# Substitutions in a nanobody designed against SRP19

The target is the signal recognition particle 19 kDa protein (SRP19) from Methanobrevibacter.

Target sequence: MSRIVWPVYIDSTKSRKEGRKISKEFAVKTPKLSEIIRSARKLNFNPIIEENKSFPGSWYEYSGRVLIDNGDLKKNEALINISKTISSLRNK

Starting nanobody, numbered sequentially along the chain: QLQLVESGGGLVQAGGSMRLSCAASRNIDNYYFGWHRQAPGKQRELVAKIEDGRPTYADSVKGRFTISRDNTKNTVYLQMNSLKVEDTAVYYCAAFDKYTHDKYWGQGTQVTVSS

Predicted structure:
Amino acid sequence: MSRIVWPVYIDSTKSRKEGRKISKEFAVKTPKLSEIIRSARKLNFNPIIEENKSFPGSWYEYSGRVLIDNGDLKKNEALINISKTISSLRNK
Amino acid sequence: QLQLVESGGGLVQAGGSMRLSCAASRNIDNYYFGWHRQAPGKQRELVAKIEDGRPTYADSVKGRFTISRDNTKNTVYLQMNSLKVEDTAVYYCAAFDKYTHDKYWGQGTQVTVSS
């Protein structure tokens, strides 16, 4: 079963009311869909991109989402791991 | 699945008016709509959106532009009044299916405002 990752879930510029699912300290600024895919791939989450979907609360801003298979990890842990991997890739 | 076709663009003098149309290929009851624009060298920006009949406008066009929809014709409009040279852009219609979360774009229509 795939889990949905919307960019807003891990976006430090967004409030929890706006859709962020992890604390700001773990989130990243304005994550790109391509960064989410690369990070999920490095984590072996077998990501699938759905470019033409939008998060309902910000359908006019963000486009796209990523489906992941995070195995036995809880969704929140998977999101934090993706966010940390993005941060790592940005600092190379 | 949903196809959007914009029309009504063209050349207009500053101070003039123009009405853009966005024809949808099917019933639009389940959709939110927006007009976006992209000027040369700039990023695409939201101009207006209409969600369940409630319009919202960018500050740069508020009072000059009006978004509306006609569900019987499956069409969304952007009435543009008091046009300025800075309104020159390609205008895109976007639709969002509020149940499936699918988002659709038209191919765009050029609006050119000459001084």

All structures and outcomes described here are computed predictions that no experiment has verified.

## Step 1: Tyr32Lys+His101Gly+Asp102Asn

Binder Tyr32 in CDR1 rests against target Trp59. In CDR3, His101 shares a backbone hydrogen bond with target Ser54 and touches Pro56, while binder Asp102 forms a salt bridge with target Lys53.

The variant shows greatly reduced predicted binding, and the starting design remains the incumbent, the best so far. No reliable complex emerges. Glycine may loosen the paired backbone, although the three effects cannot be separated.

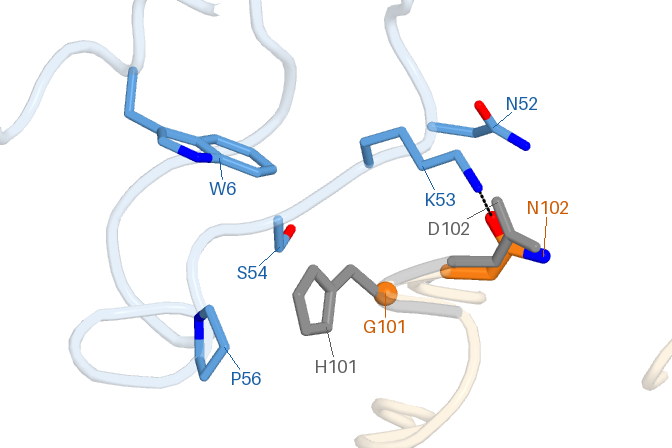
His101Gly+Asp102Asn near target Lys53, Ser54 and Pro56, with old side chains gray, new ones orange and target residues blue. Here and below, any dashes link polar atoms that lie close in one sampled model; a bond that most other predictions lack is treated as absent in the text.

## Step 2: Glu51Met+Phe96Val

Binder Glu51 in CDR2 hydrogen-bonds to target Trp59, and Phe96 in CDR3 lies against target Ser54, Pro56 and Trp59.

Given these substitutions, the model expects sharply diminished binding and cannot place the binder with confidence. Methionine lacks the carboxylate, and valine probably covers too little of the surface that the ring spans.

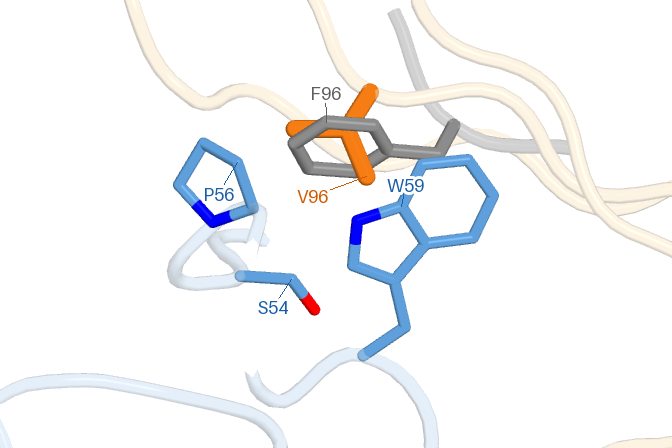
Phe96Val beside target Ser54, Pro56 and Trp59.

## Step 3: Phe96Pro+Lys103Glu

The Phe96 ring is replaced along with CDR3 Lys103, which pairs backbones with target Asn52, touches Ser54 and Trp59, and hydrogen-bonds to the Trp59 backbone.

Predicted affinity goes down steeply, leaving no dependable binding geometry. Proline may distort CDR3, and glutamate cannot replace the lysine side chain as a hydrogen-bond donor.

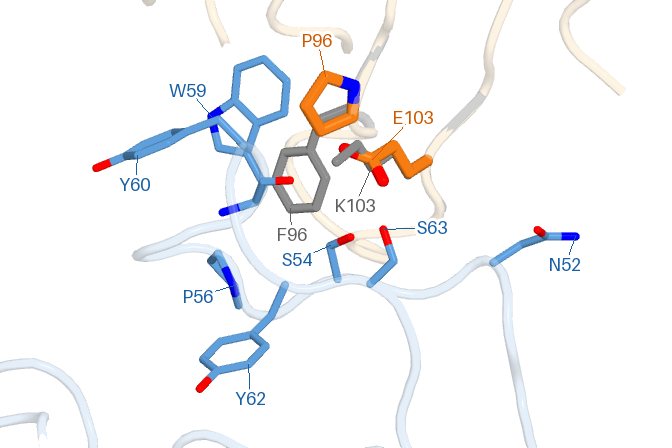
Phe96Pro+Lys103Glu overlaid on the earlier design's pose, near target Asn52, Ser54, Pro56 and Trp59.

## Step 4: Gly34Arg+Phe96Tyr

Binder Gly34 in CDR1, which only grazes target Trp59, receives a long charged side chain. The binder's Phe96 ring, against the same tryptophan, gains a hydroxyl.

The pair pushes predicted binding far downward, and the binder's placement becomes uncertain. Crowding by arginine where there was no side chain is a plausible cause, though neither substitution is tested alone.

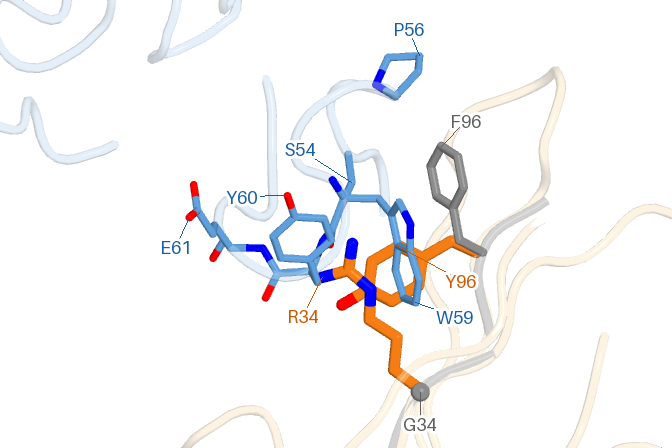
Gly34Arg+Phe96Tyr overlaid on the earlier design's pose, near target Ser54, Pro56, Trp59 and Tyr60.

## Step 5: Phe96Val+His101Lys

Binder Phe96 and His101 both contact target Ser54 and Pro56.

These substitutions likely make the nanobody a much looser binder than the incumbent. No convincing complex forms, perhaps because target Pro56 loses both neighboring rings, and proline generally packs well against aromatic faces.

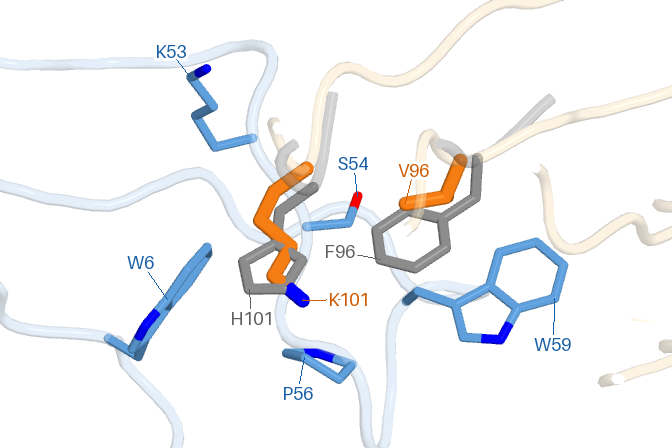
Phe96Val+His101Lys near target Trp6, Ser54, Pro56 and Trp59.

## Step 6: Tyr32Leu+Ala94Tyr+Phe96Met

All three binder positions border target Trp59: Tyr32 and Phe96 press against it, while Ala94 at the base of CDR3 scarcely reaches it.

Once these substitutions are introduced, the nanobody is predicted to bind far more weakly, with no settled orientation. Tyrosine may be too bulky at position 94, and the two flexible replacements may fit less well than the rings.

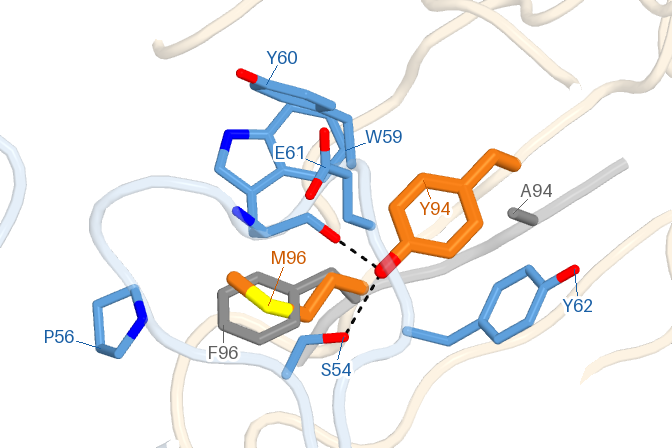
Ala94Tyr+Phe96Met near target Pro56, Trp59, Tyr60 and Tyr62.

## Step 7: Thr100Asp+His101Trp

CDR3 Thr100 hydrogen-bonds through its backbone to target Lys53. Its neighbor His101 pairs with target Ser54 and touches Pro56.

The variant shows essentially unchanged predicted binding and is not carried forward. Both backbone bonds survive, which probably explains the tolerance, since neither requires a particular side chain. Binder Trp101 contacts target Trp6 as well as Pro56, without evident net benefit.

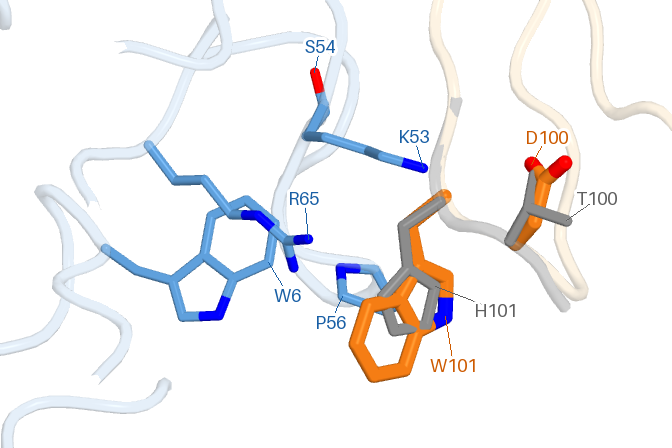
Thr100Asp+His101Trp near target Trp6, Lys53, Ser54 and Pro56.

## Step 8: Tyr32Thr+Phe96Val

Binder Tyr32 and Phe96, both against target Trp59, become small, branched residues.

Given this pair, the model expects greatly diminished binding and offers no trustworthy complex. Every variant carrying Val96 has fared this way, which suggests that a ring matters there, although valine always comes with another substitution.

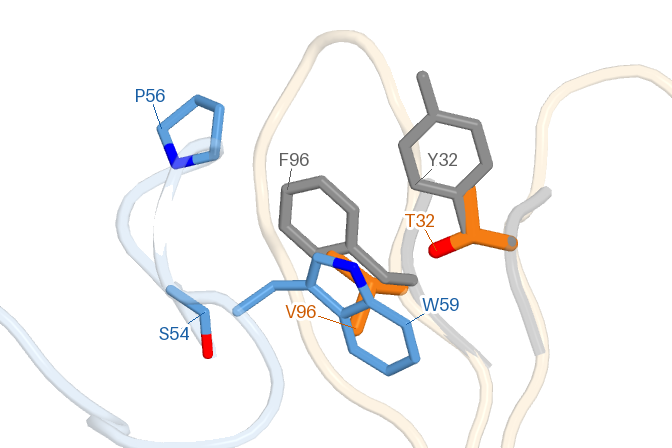
Tyr32Thr+Phe96Val overlaid on the earlier design's pose, beside target Ser54, Pro56 and Trp59.

## Step 9: Gly34Phe+Lys49Tyr+Thr100Ala

Binder Gly34 lies at the edge of target Trp59, CDR2 Lys49 lies along target Trp59 and Tyr60, and the binder's Thr100 backbone bonds to target Lys53.

Predicted affinity falls sharply, and the new contacts cannot be assigned. Two added rings may overcrowd target Trp59, whereas alanine could in principle keep the backbone bond.

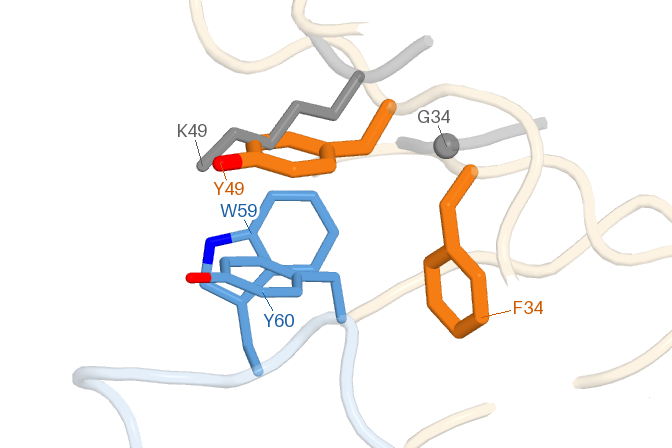
Gly34Phe+Lys49Tyr beside target Trp59 and Tyr60.

## Step 10: Phe96Leu+Lys103Gln

Binder Phe96 and Lys103 both touch target Ser54 and Trp59, and the lysine also pairs backbones with target Asn52.

The substitutions push predicted binding strongly downward, with no well-defined complex. Leucine is hydrophobic but lacks a flat face, and glutamine offers less hydrocarbon than lysine, so either could weaken packing around the tryptophan.

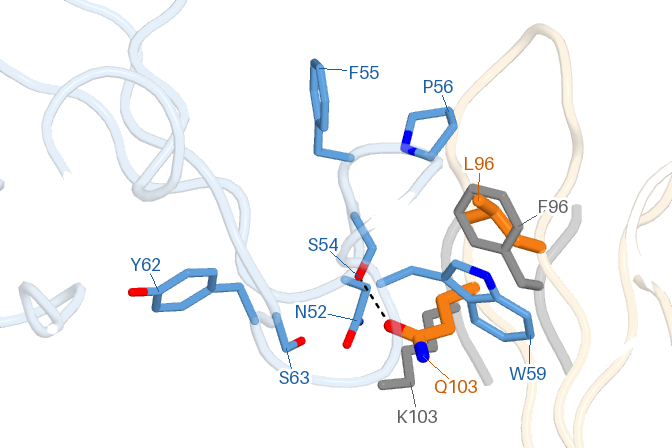
Phe96Leu+Lys103Gln near target Asn52, Ser54, Pro56 and Trp59.

## Step 11: Phe96His+His101Ile

Binder Phe96 and His101, the rings against target Pro56, become a smaller ring and a branched aliphatic residue, respectively.

This likely makes the nanobody a far looser binder than the incumbent, and its position on the target is unresolved. Histidine may be too small or polar for position 96, though isoleucine could also contribute.

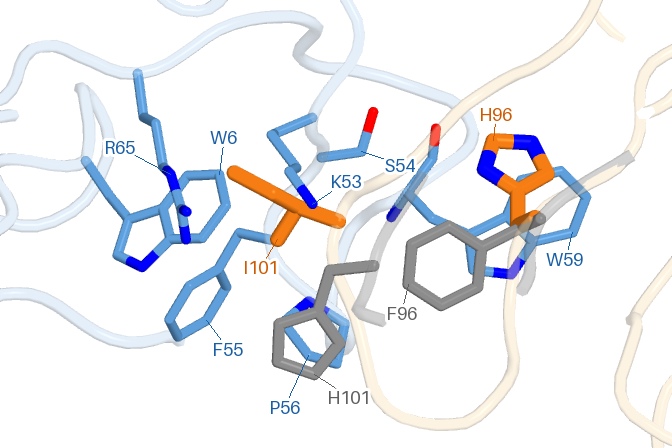
Phe96His+His101Ile overlaid on the earlier design's pose, near target Trp6, Ser54, Pro56 and Trp59.

## Step 12: Tyr32Lys+Tyr99Gly

Binder Tyr32 touches target Trp59, whereas Tyr99 in CDR3 makes no lasting contact with the target.

Once the pair is introduced, the nanobody is predicted to bind more tightly, and this variant becomes the incumbent. Binder Lys32 still lies against the tryptophan, Gly99 makes no steady contact, and Glu51 adds packing to its hydrogen bond with target Trp59. Lysine's long, cationic side chain suits an indole ring, and glycine may ease the CDR3 turn, but neither can be credited alone.

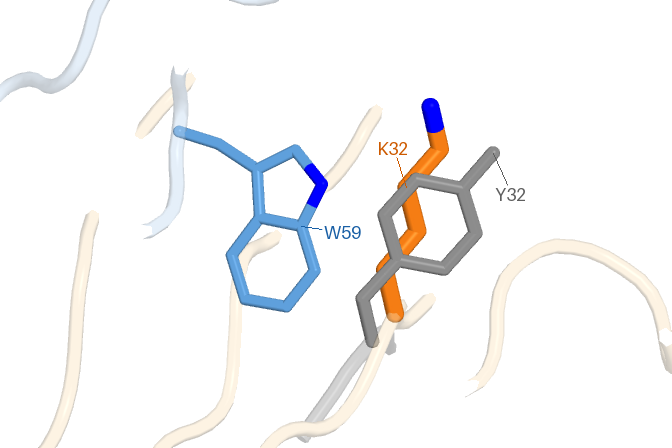
Tyr32Lys beside target Trp59.

## Step 13: Arg54Lys+Phe96Tyr+Lys103Leu

Binder Arg54 in CDR2 has no persistent target contact. Binder Phe96 covers target Ser54, Pro56 and Trp59, while binder Lys103 bonds to the backbones of target Asn52 and Trp59 and leans on the latter residue.

The variant shows improved predicted binding, and all three substitutions are carried forward. Tyr96 keeps the ring contacts and adds a hydrogen bond to the backbone of target Ser54. Leu103 gives up the bond to target Trp59 but keeps the other contacts and reaches target Tyr62, which binder framework residues Arg44 and Trp105 now also engage. Binder Lys54 remains unengaged, so the gain plausibly comes from the new hydroxyl, the wider hydrophobic patch, or both. This also points to Gly34Arg as the likelier liability in step 4.

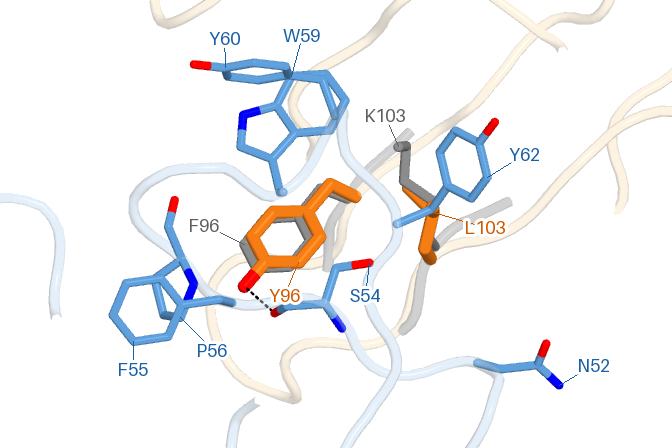
Phe96Tyr+Lys103Leu near target Asn52, Ser54, Pro56, Trp59 and Tyr62.

## Step 14: Glu51Arg+Tyr96Phe

Binder Glu51 touches and hydrogen-bonds to target Trp59, and binder Tyr96 bonds to the backbone of target Ser54.

Given these substitutions, the model expects severely diminished binding. Arg51 loses steady contact with the target, and Phe96 retains the packing without the hydrogen bond. Losing two polar anchors at once probably accounts for the drop.

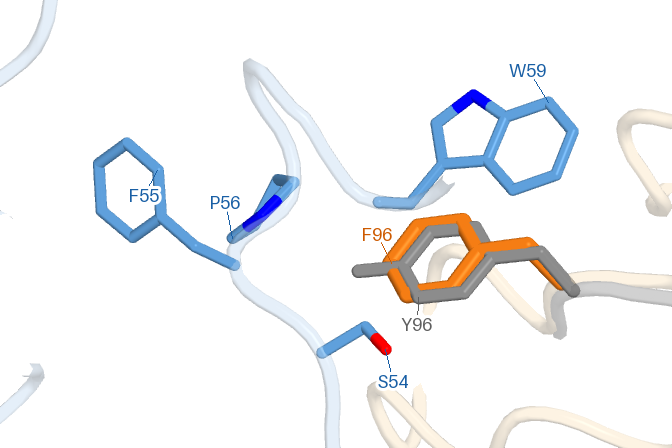
Tyr96Phe beside target Ser54, Phe55, Pro56 and Trp59.

## Step 15: Thr100Trp+Leu103Ala

The binder's Thr100 backbone bonds to target Lys53, while binder Leu103 pairs with target Asn52 and spans Trp59 and Tyr62.

Predicted affinity goes down markedly, and no reliable arrangement is found. Alanine is probably too short to bridge the two aromatic residues, and tryptophan's bulk may also disturb CDR3.

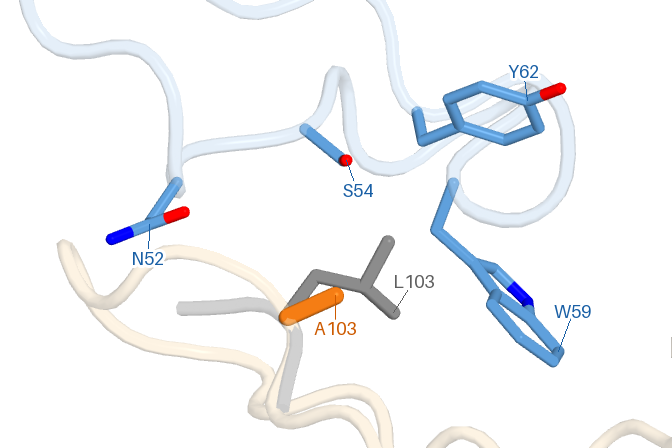
Leu103Ala overlaid on the earlier design's pose, near target Asn52, Ser54, Trp59 and Tyr62.

## Step 16: Glu51Val+Leu103Gln

Binder Glu51 hydrogen-bonds to target Trp59, and binder Leu103 sits against target Trp59 and Tyr62.

Together the substitutions drive predicted binding far downward, leaving the complex ill defined. Valine cannot accept a side-chain hydrogen bond, and glutamine's amide probably suits the aromatic patch less well than leucine does.

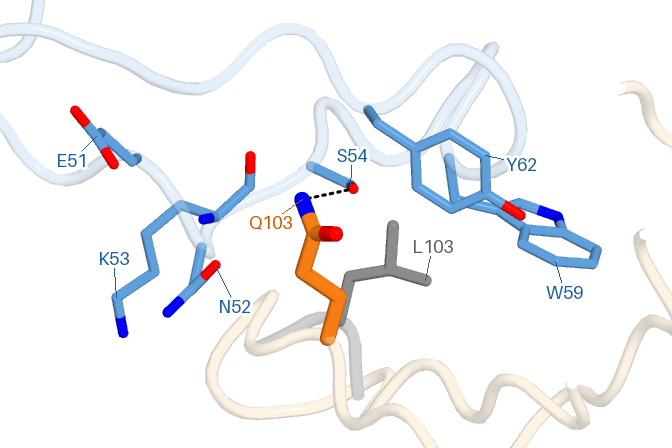
Leu103Gln near target Asn52, Ser54, Trp59 and Tyr62.

## Step 17: Phe33His+Lys98Ser

Binder Phe33 in CDR1 only brushes target Trp59, and Lys98 in CDR3 has no stable partner on the target.

The pair likely makes the nanobody a tighter binder than the incumbent, and both substitutions are kept. His33 and Ser98 are as peripheral as the residues they replace, so their own contacts do not explain the result. Elsewhere, framework His36 now meets target Tyr60 and binder Leu103 reaches target Ser54, suggesting a small shift in how the binder sits.

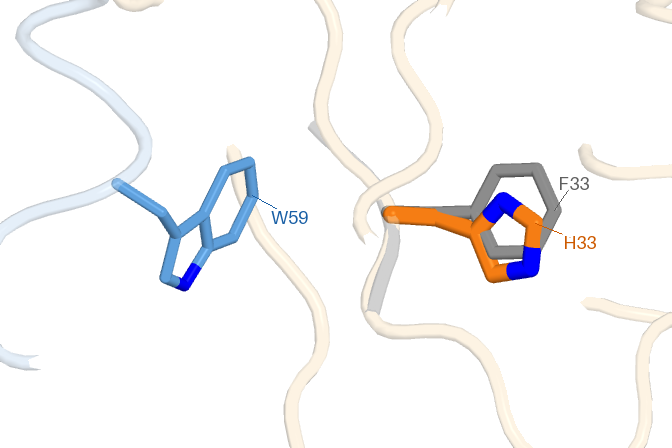
Phe33His beside target Trp59.

## Step 18: Lys32Thr+Glu51Asp+Asp102Thr

Binder Lys32 and Glu51 both contact target Trp59, and binder Asp102 forms the salt bridge with target Lys53.

With these substitutions introduced, the nanobody is predicted to become a weaker binder. Thr32 still touches the tryptophan, but Asp51 loses steady contact, and Thr102 offers target Lys53 only a hydrogen bond. Shorter reach at position 51 and lost charge at 102 are the likely costs.

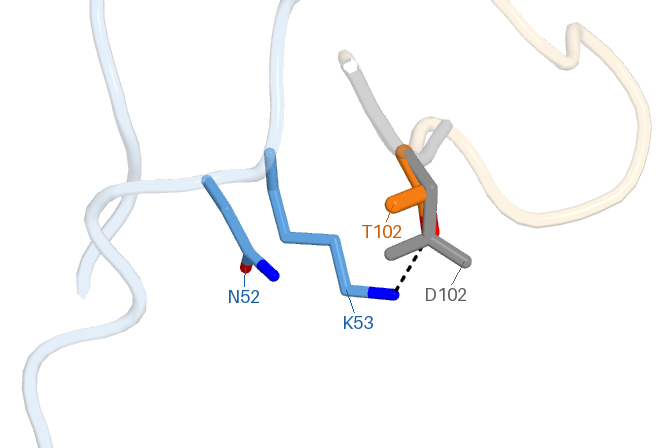
Asp102Thr beside target Asn52 and Lys53.

## Step 19: Glu51Asp+Asp102Asn

Binder Glu51, bonded to target Trp59, is shortened by one methylene, and binder Asp102, paired with target Lys53, becomes its neutral amide.

The variant shows reduced predicted binding and is not retained. Asp51 hardly reaches the tryptophan, while Asn102 touches and hydrogen-bonds to target Lys53 without a salt bridge. Because binder Lys32 is intact, changing the two acids is enough to incur a loss, though their shares remain unknown.

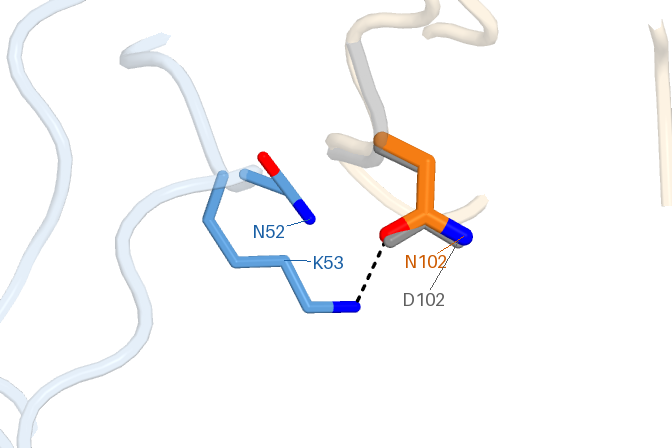
Asp102Asn beside target Asn52 and Lys53.

## Final design: Tyr32Lys+Phe33His+Arg54Lys+Phe96Tyr+Lys98Ser+Tyr99Gly+Lys103Leu

The best design combines steps 12, 13 and 17. Its complex is modelled with confidence, and its predicted binding is far better than that of the starting nanobody.

Final sequence: QLQLVESGGGLVQAGGSMRLSCAASRNIDNYKHGWHRQAPGKQRELVAKIEDGKPTYADSVKGRFTISRDNTKNTVYLQMNSLKVEDTAVYYCAAYDSGTHDLYWGQGTQVTVSS

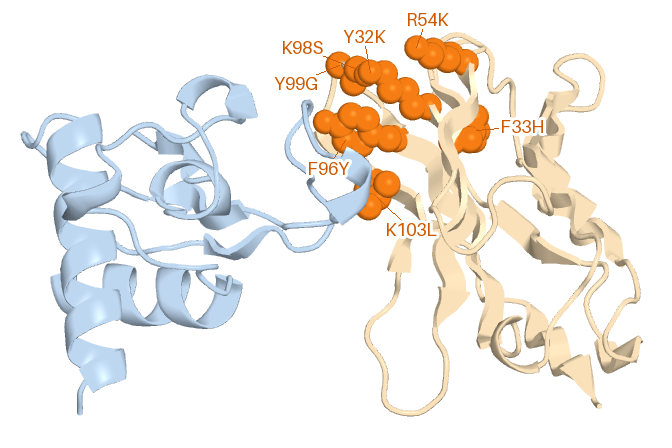
The final complex, with the target pale blue, the binder pale orange and side chains that differ from the start as orange spheres.

## What the predictions favor

The predictions favor a binder that surrounds target Trp59, which sits in a helix, using Lys32, Lys49, Glu51, Tyr96 and Leu103. Position 96 appears to need a six-membered aromatic ring, preferably tyrosine, which also bonds to the backbone of target Ser54. Position 51 is best served by an acceptor with glutamate's reach. Leucine at 103 extends the hydrophobic contact to target Tyr62, and framework His36, Arg44, Leu46 and Trp105 between them cover target Tyr60 and Tyr62.

Along the target loop from Asn52 to Ser54, the favored design makes hydrogen bonds through the backbone of binder residues 100, 101 and 103, and sets the charge of Asp102 against target Lys53. Positions 100 and 101 tolerate at least aspartate and tryptophan together. The retained His101 lies against target Trp6 and Pro56 and hydrogen-bonds to target Arg65.

The predictions disfavor bulk at binder positions 34 and 94, aliphatic residues or histidine at 96, and alanine, glutamine or glutamate at 103. They also disfavor replacing Glu51 or neutralizing Asp102. Since every step changes several residues, each of these preferences is an inference from combinations.